# A helical minibinder against a GatB/YqeY domain

A methionine lies among lysines and an arginine on a helical face of our target, a GatB/YqeY domain-containing protein from Erysipelotrichaceae. A 65-residue minibinder meets this face with two helices.

Target: MSFLDTLRKDKMEALKNKDTVKNGVCSLLISAIALKEKEGHAELSDDEAMSYVQKELKQTKEALSLTPADRMDLIEETKRKIEILEAYLPKQMSADELRAAILEILEEKQLERSNKSKGILIKETLARYPGKTDGKAVNQALAQLLK

Starting binder: QEEYDEFEELLEAVIEDFEEEFEKIIRKRNIINRREILIEIIEYIEEAAAMFALLIQEFLEARKQ

Predicted structure:
Amino acid sequence: MSFLDTLRKDKMEALKNKDTVKNGVCSLLISAIALKEKEGHAELSDDEAMSYVQKELKQTKEALSLTPADRMDLIEETKRKIEILEAYLPKQMSADELRAAILEILEEKQLERSNKSKGILIKETLARYPGKTDGKAVNQALAQLLK
Amino acid sequence: QEEYDEFEELLEAVIEDFEEEFEKIIRKRNIINRREILIEIIEYIEEAAAMFALLIQEFLEARKQ
């Protein structure tokens, strides 16, 4: 069963339970992934699907940060969306795991342990661990490694 | 029979959800051009067909047990 079909089943369950927030999240992901699968004439791999979930999670976290503090209704709804999106992602890498992964990339590519390598390290880490980390977490791990 | 009632409730919920989505598309007819609205209608039909097919297939597979 594809991830797209998993989302469709989750949407059906959300409709049954009248969970409008989850219905909205599922519908958004279905729309994005179905379009990509149509364009590519192929099912997305789990890694590709997770990148769409991670992208939506990033955008939702940004929306939360921009929501006025006196709009508790919007804040609570947006936090619920974040919880729903995080549930589709695999277990996130810890700071220690990220630092170990970055050190492995440094050695494999014979890169300097300096800010000159920062862009390559971010790109490679995100490419190797789709859905398991994000750019903010990788940047924070790099800041510790390069201090 | 409880299984059929549950299926009918879910089917109606899915139908209502797609009716709302169609209304949203139609409301755009005065905002976006005709080509864009027709493309949205095609995408709507394709997703509706996939959802209904999945719902019916899941129901029929459950009945085989």

Every structure and outcome here comes from computation, not from an assay. All mutations are in the binder, and each trial builds on the running best, initially the starting design.

## Trial 1

Binder L10 touches target M12, while D17 forms a salt bridge with K11, rests on L15 and hydrogen-bonds to N23. E46 pairs with target K38, and M51 lies against R8 and K11. Is the binder improved by L10W, D17M, E46D and M51R together?

It appears not; predicted binding worsens sharply, and the binder cannot be placed reliably. Losing D17's polar bonds or bringing arginine near positive residues could be responsible, but neither is tested alone.

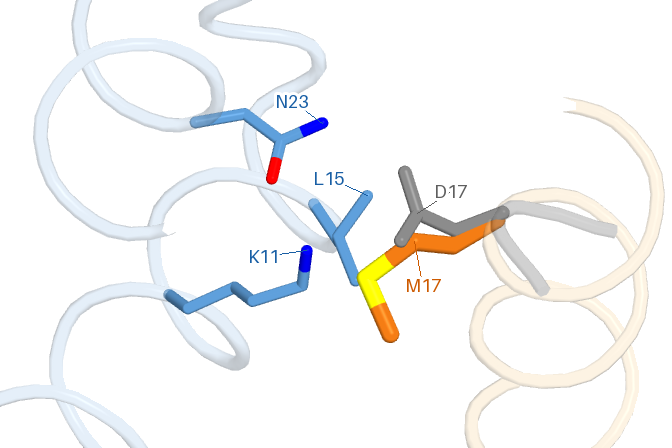
D17M is overlaid on the earlier pose near target K11, L15 and N23, with the old side chain gray, the new orange and the target's residues blue. In every panel, a dashed line is a polar contact in that particular model; the text follows the consensus of the predictions, so the two can differ.

## Trial 2

Binder A13 and A50 graze target L15 and R8, respectively, D17 holds K11 and N23, and L54 covers D5, R8, K9 and M12. Do A13Q, D17Y, A50F and L54A make a better or a worse binder?

A much worse one, by prediction, with no dependable pose. Added bulk may crowd the interface while alanine removes packing, though these effects cannot be separated.

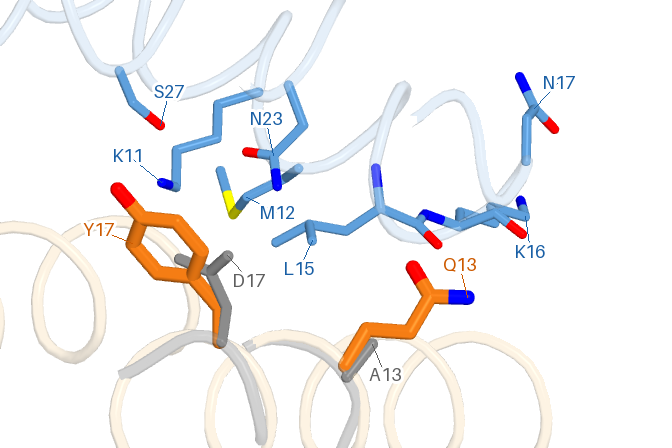
D17Y and A13Q are overlaid on the earlier pose near target K11, M12, L15 and N23.

## Trial 3

A53, on the binder's second helix, makes no lasting target contact. Would A53E bind more weakly than the running best, or more strongly?

Probably neither; the predictions are roughly equal. Contacts shift elsewhere, but the glutamate finds no partner, which may explain the indifference. Alanine stays.

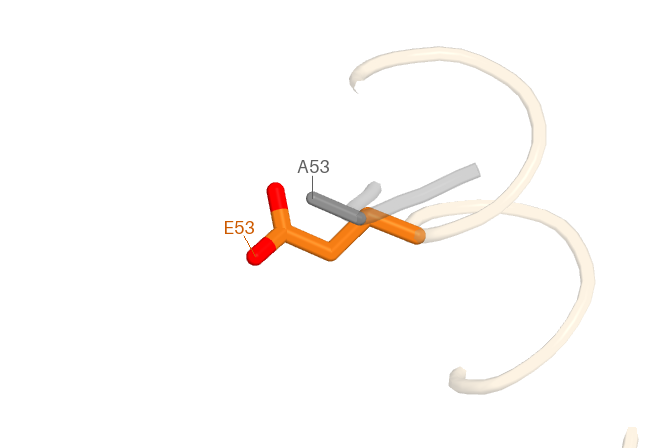
A53E is shown with no target residue close enough to draw.

## Trial 4

Binder L55 rests against target M12. Does L55Y retain less affinity than the running best?

Yes, far less is predicted, and the pose becomes uncertain. Tyrosine's rigid ring and hydroxyl may fit poorly where leucine meets the methionine.

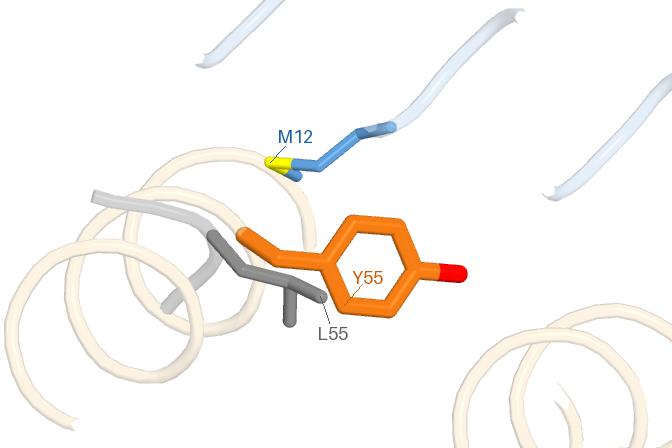
L55Y is shown beside target M12.

## Trial 5

Binder E47 forms a salt bridge with target R8 and touches I30. Would binding be better or worse after E47V?

Much worse, apparently, and no reliable complex is modelled. Valine is greasy enough for I30 but cannot pair with the arginine, suggesting that charge matters here.

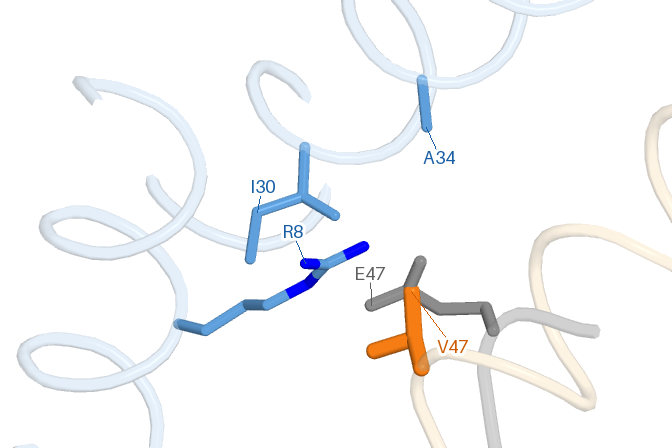
E47V is shown near target R8, I30 and A34.

## Trial 6

Binder E46 pairs with target K38. Does binding survive E46R intact?

No, it is predicted to weaken, and the binder's placement is doubtful. Arginine sets a positive charge opposite the lysine, so repulsion is a likely cause.

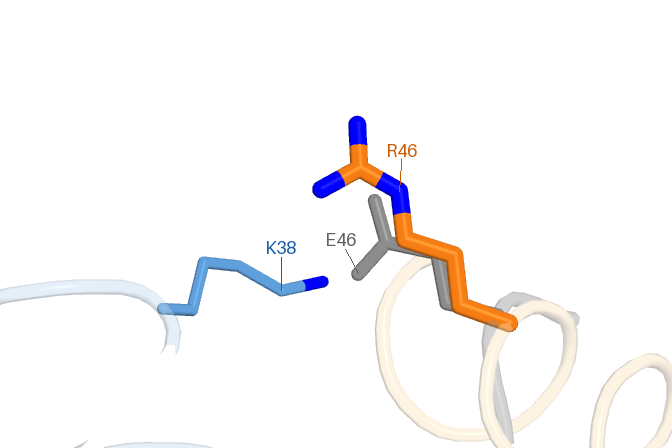
E46R is shown beside target K38.

## Trial 7

Return to binder L55, against target M12. Is the binder improved by L55T?

It appears not; modelled binding worsens, though less than with tyrosine. The smaller, more polar threonine only brushes M12. Both results suggest that a medium-sized hydrophobic side chain fits best.

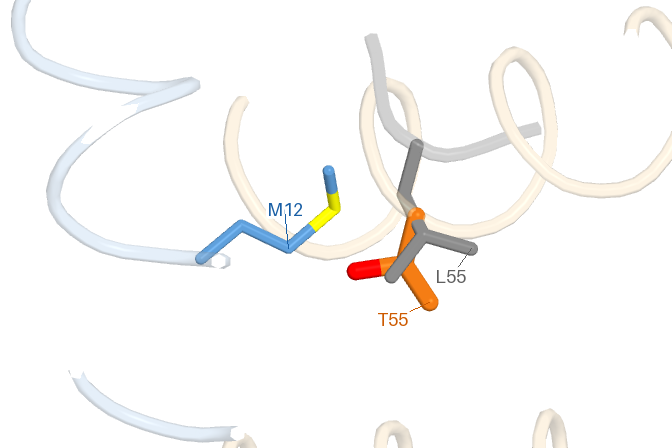
L55T is shown beside target M12.

## Trial 8

Binder E47 still bridges to target R8 and touches I30. Does E47I give a better or a worse binder?

A far worse one is predicted, without a trustworthy pose. Extra carbon does not rescue what valine lost. Both lack the carboxylate, and both branch near the backbone, which helices tend to dislike.

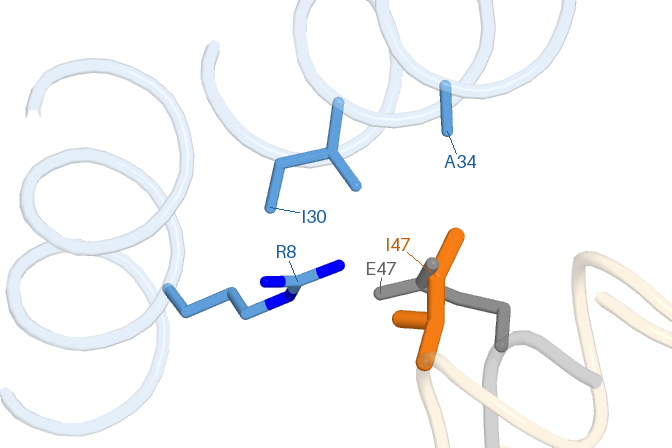
E47I is shown near target R8, I30 and A34.

## Trial 9

E43, on the binder's second helix, just grazes target L35. Would E43V bind more weakly or more strongly?

More strongly, the prediction says. Valine settles against target A34, L35 and K38, whose long side chain also offers nonpolar surface. This patch probably prefers a compact hydrophobic group to a charge.

Elsewhere, binder E9 gains a salt bridge to target K18, L10 reaches L15 and V14 reaches M12, while L54 leaves M12 and E58 leaves K9. E43V joins the running best.

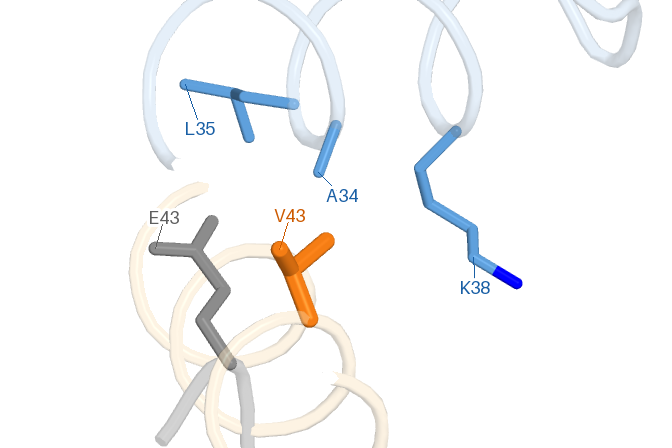
E43V is shown with target A34, L35 and K38.

## Trial 10

Q1, in a loop at the binder's tip, has no steady target partner. Does Q1S retain less affinity than the running best?

No, it is predicted to hold more, and we keep it. Serine makes no steady contact either. Binder L54 returns to target M12, but the contacts do not explain how so remote a change helps.

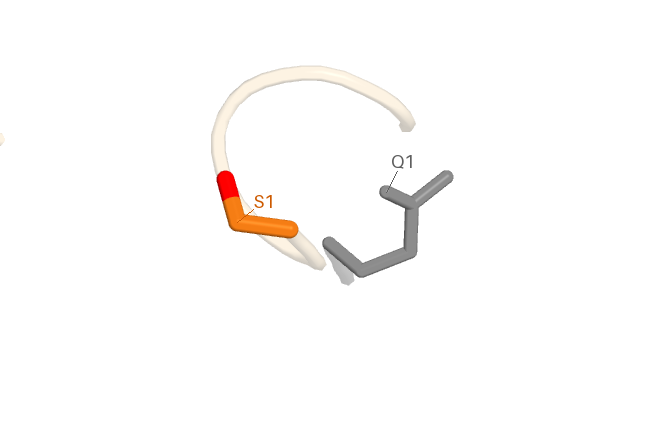
Q1S is shown with no target residue close enough to draw.

## Trial 11

Binder K28 and K64 lie away from the interface, E40 touches target L35, and A50 now touches R8. Would binding be better or worse after K28R, E40R, A50K and K64A?

Better, by prediction, so all four carry forward. R28 and A64 stay clear of the target, and R40 keeps the L35 contact. K50 lies along R8 despite their like charges, while binder L54 and L55 loosen from M12. These contacts offer no clear explanation, and no single mutation earns the credit.

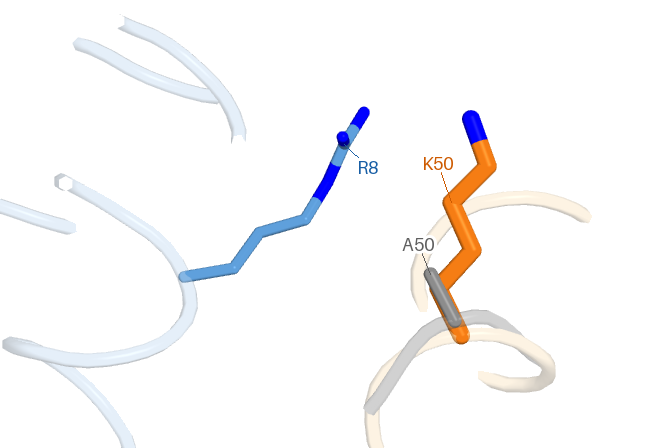
A50K is shown beside target R8.

## Trial 12

Binder A13 and E21 skim target L15 and S27, respectively. R40 rests on L35, and E47 pairs with R8 while touching I30 and A34. Does binding survive A13V, E21D, R40K and E47V intact?

No, it is predicted to weaken greatly. V13 gains packing with target L15, but D21 loses touch and K40 only skims L35. V47 keeps I30 while giving up A34 and the R8 salt bridge. Its earlier showing alone makes E47V the leading suspect.

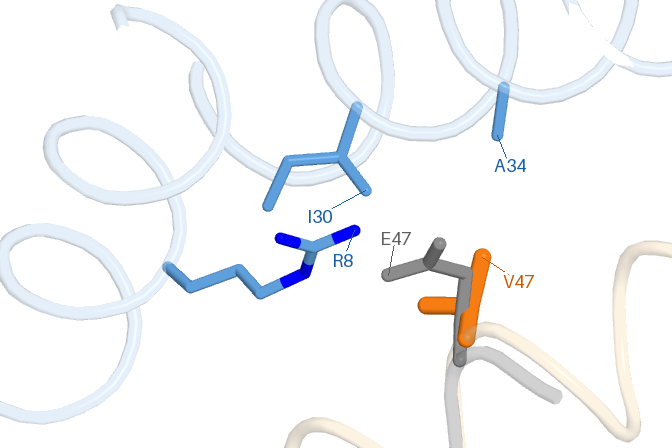
E47V is shown near target R8, I30 and A34.

## Trial 13

Binder L10 now covers target M12, L15 and K16, while D17, E47 and E58 pair with K11, R8 and K16, respectively. Is the binder improved by L10Q, D17E, E47Q and E58D?

It appears not; predicted binding falls steeply, with no settled pose. These modest-looking swaps make a hydrophobic contact polar, neutralize E47 and alter the reach of two acids. Any could contribute.

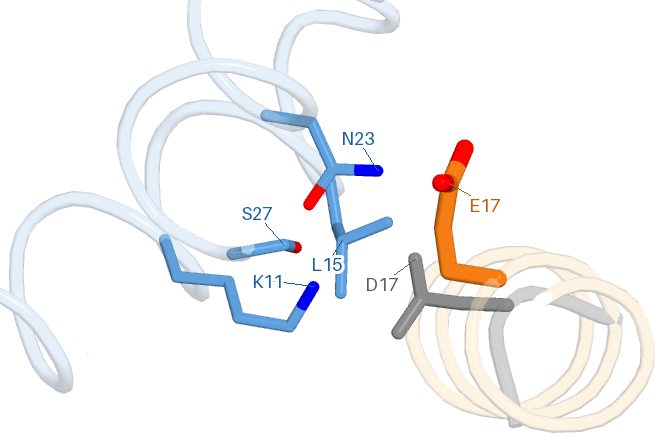
D17E is overlaid on the earlier pose near target K11, L15, N23 and S27.

## Trial 14

Binder E46 still forms its salt bridge with target K38. Does E46Q make a better or a worse binder?

Neither; the prediction stays comparable, and glutamate remains. Glutamine only brushes K38, so this bridge seems dispensable. The earlier loss with arginine probably owes more to repulsion than to the missing bridge.

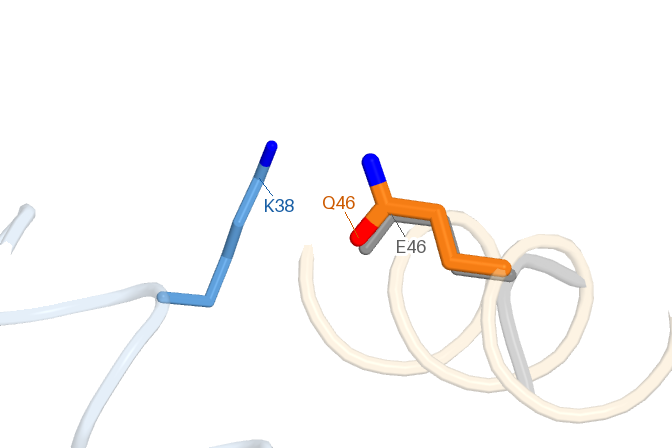
E46Q is shown beside target K38.

## Trial 15

Binder V14 touches target M12, D17 holds K11 and N23, K50 lies along R8, and M51 spans R8, K11 and M12. Would V14A, D17Y, K50D and M51Q together bind more weakly or more strongly?

Far more weakly, most likely, and the modelled placement is unreliable. Aspartate might attract R8, but the set also thins the hydrophobic cover on M12 and removes D17's charge. Individual effects remain unknown.

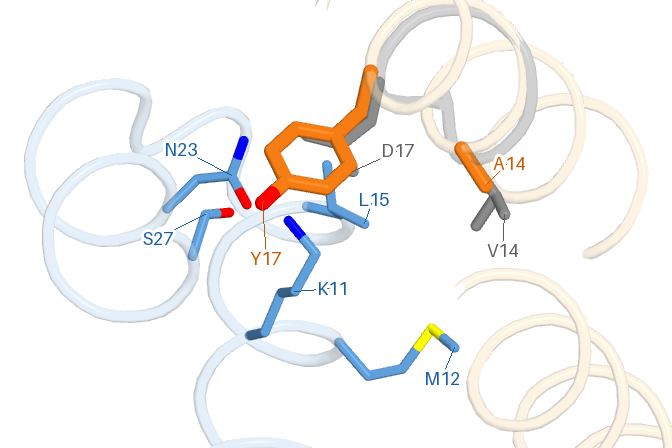
D17Y and V14A are overlaid on the earlier pose near target K11, M12, L15 and N23.

## Trial 16

Binder L10 covers target M12, L15 and K16, and L55 grazes M12. E46 and E58 pair with K38 and K16, respectively. Does the variant with L10R, E46D, L55K and E58Q retain less affinity?

Yes, much less is predicted, with no credible pose. Replacing leucines with positive residues and neutralizing an acid plausibly suits this lysine-rich face poorly, though no mutation is isolated.

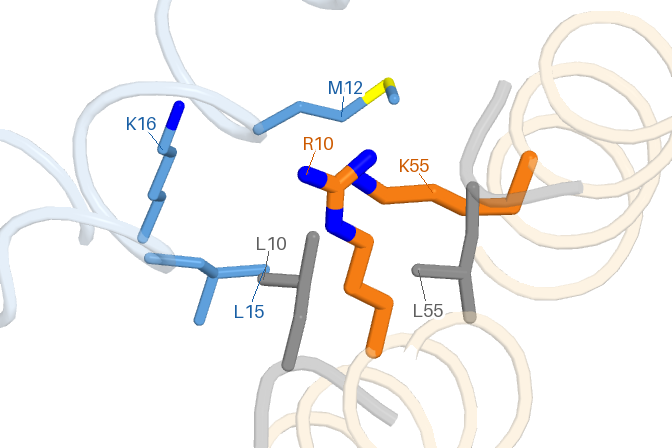
L10R and L55K are shown near target M12, L15 and K16.

## What this target wants

The best design comes from trial 11 and carries Q1S, K28R, E40R, E43V, A50K and K64A. It is predicted to bind far better than the start, with a confidently modelled interface.

Final binder: SEEYDEFEELLEAVIEDFEEEFEKIIRRRNIINRREILIRIIVYIEEAAKMFALLIQEFLEARAQ

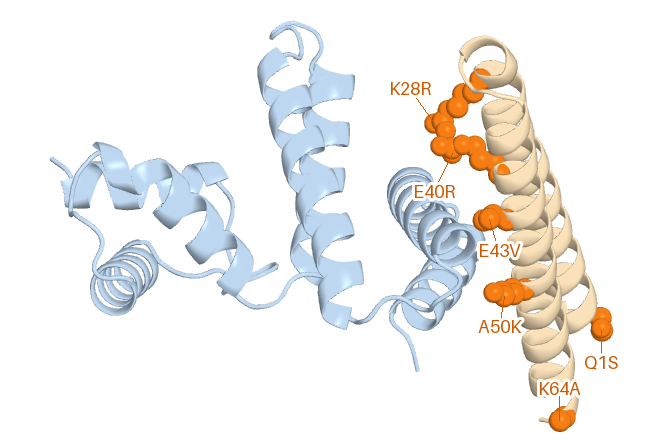
The final complex shows the target in pale blue, the binder in pale orange and side chains that differ from the start as orange spheres.

The predictions most clearly favor glutamate at binder position 47, facing target R8, and a compact hydrophobic residue at 43, against A34 and L35. Binder L10, V14 and M51 surround target M12, and leucine does best of the residues tried at nearby position 55. Binder D17 pairs with target K11 and hydrogen-bonds to N23, while E9 and E58 meet K18 and K16. The acids at 17 and 58, like L10, V14 and M51, change only in groups, so their individual importance is less certain.

The predictions discourage valine or isoleucine at 47, tyrosine or threonine at 55, and arginine at 46, where neutral glutamine is tolerated. Positive charge is not excluded everywhere, as binder R40 and K50 show. Overall, they favor hydrophobic side chains sized to the target's nonpolar patches, bordered by acids that reach its arginine and lysines.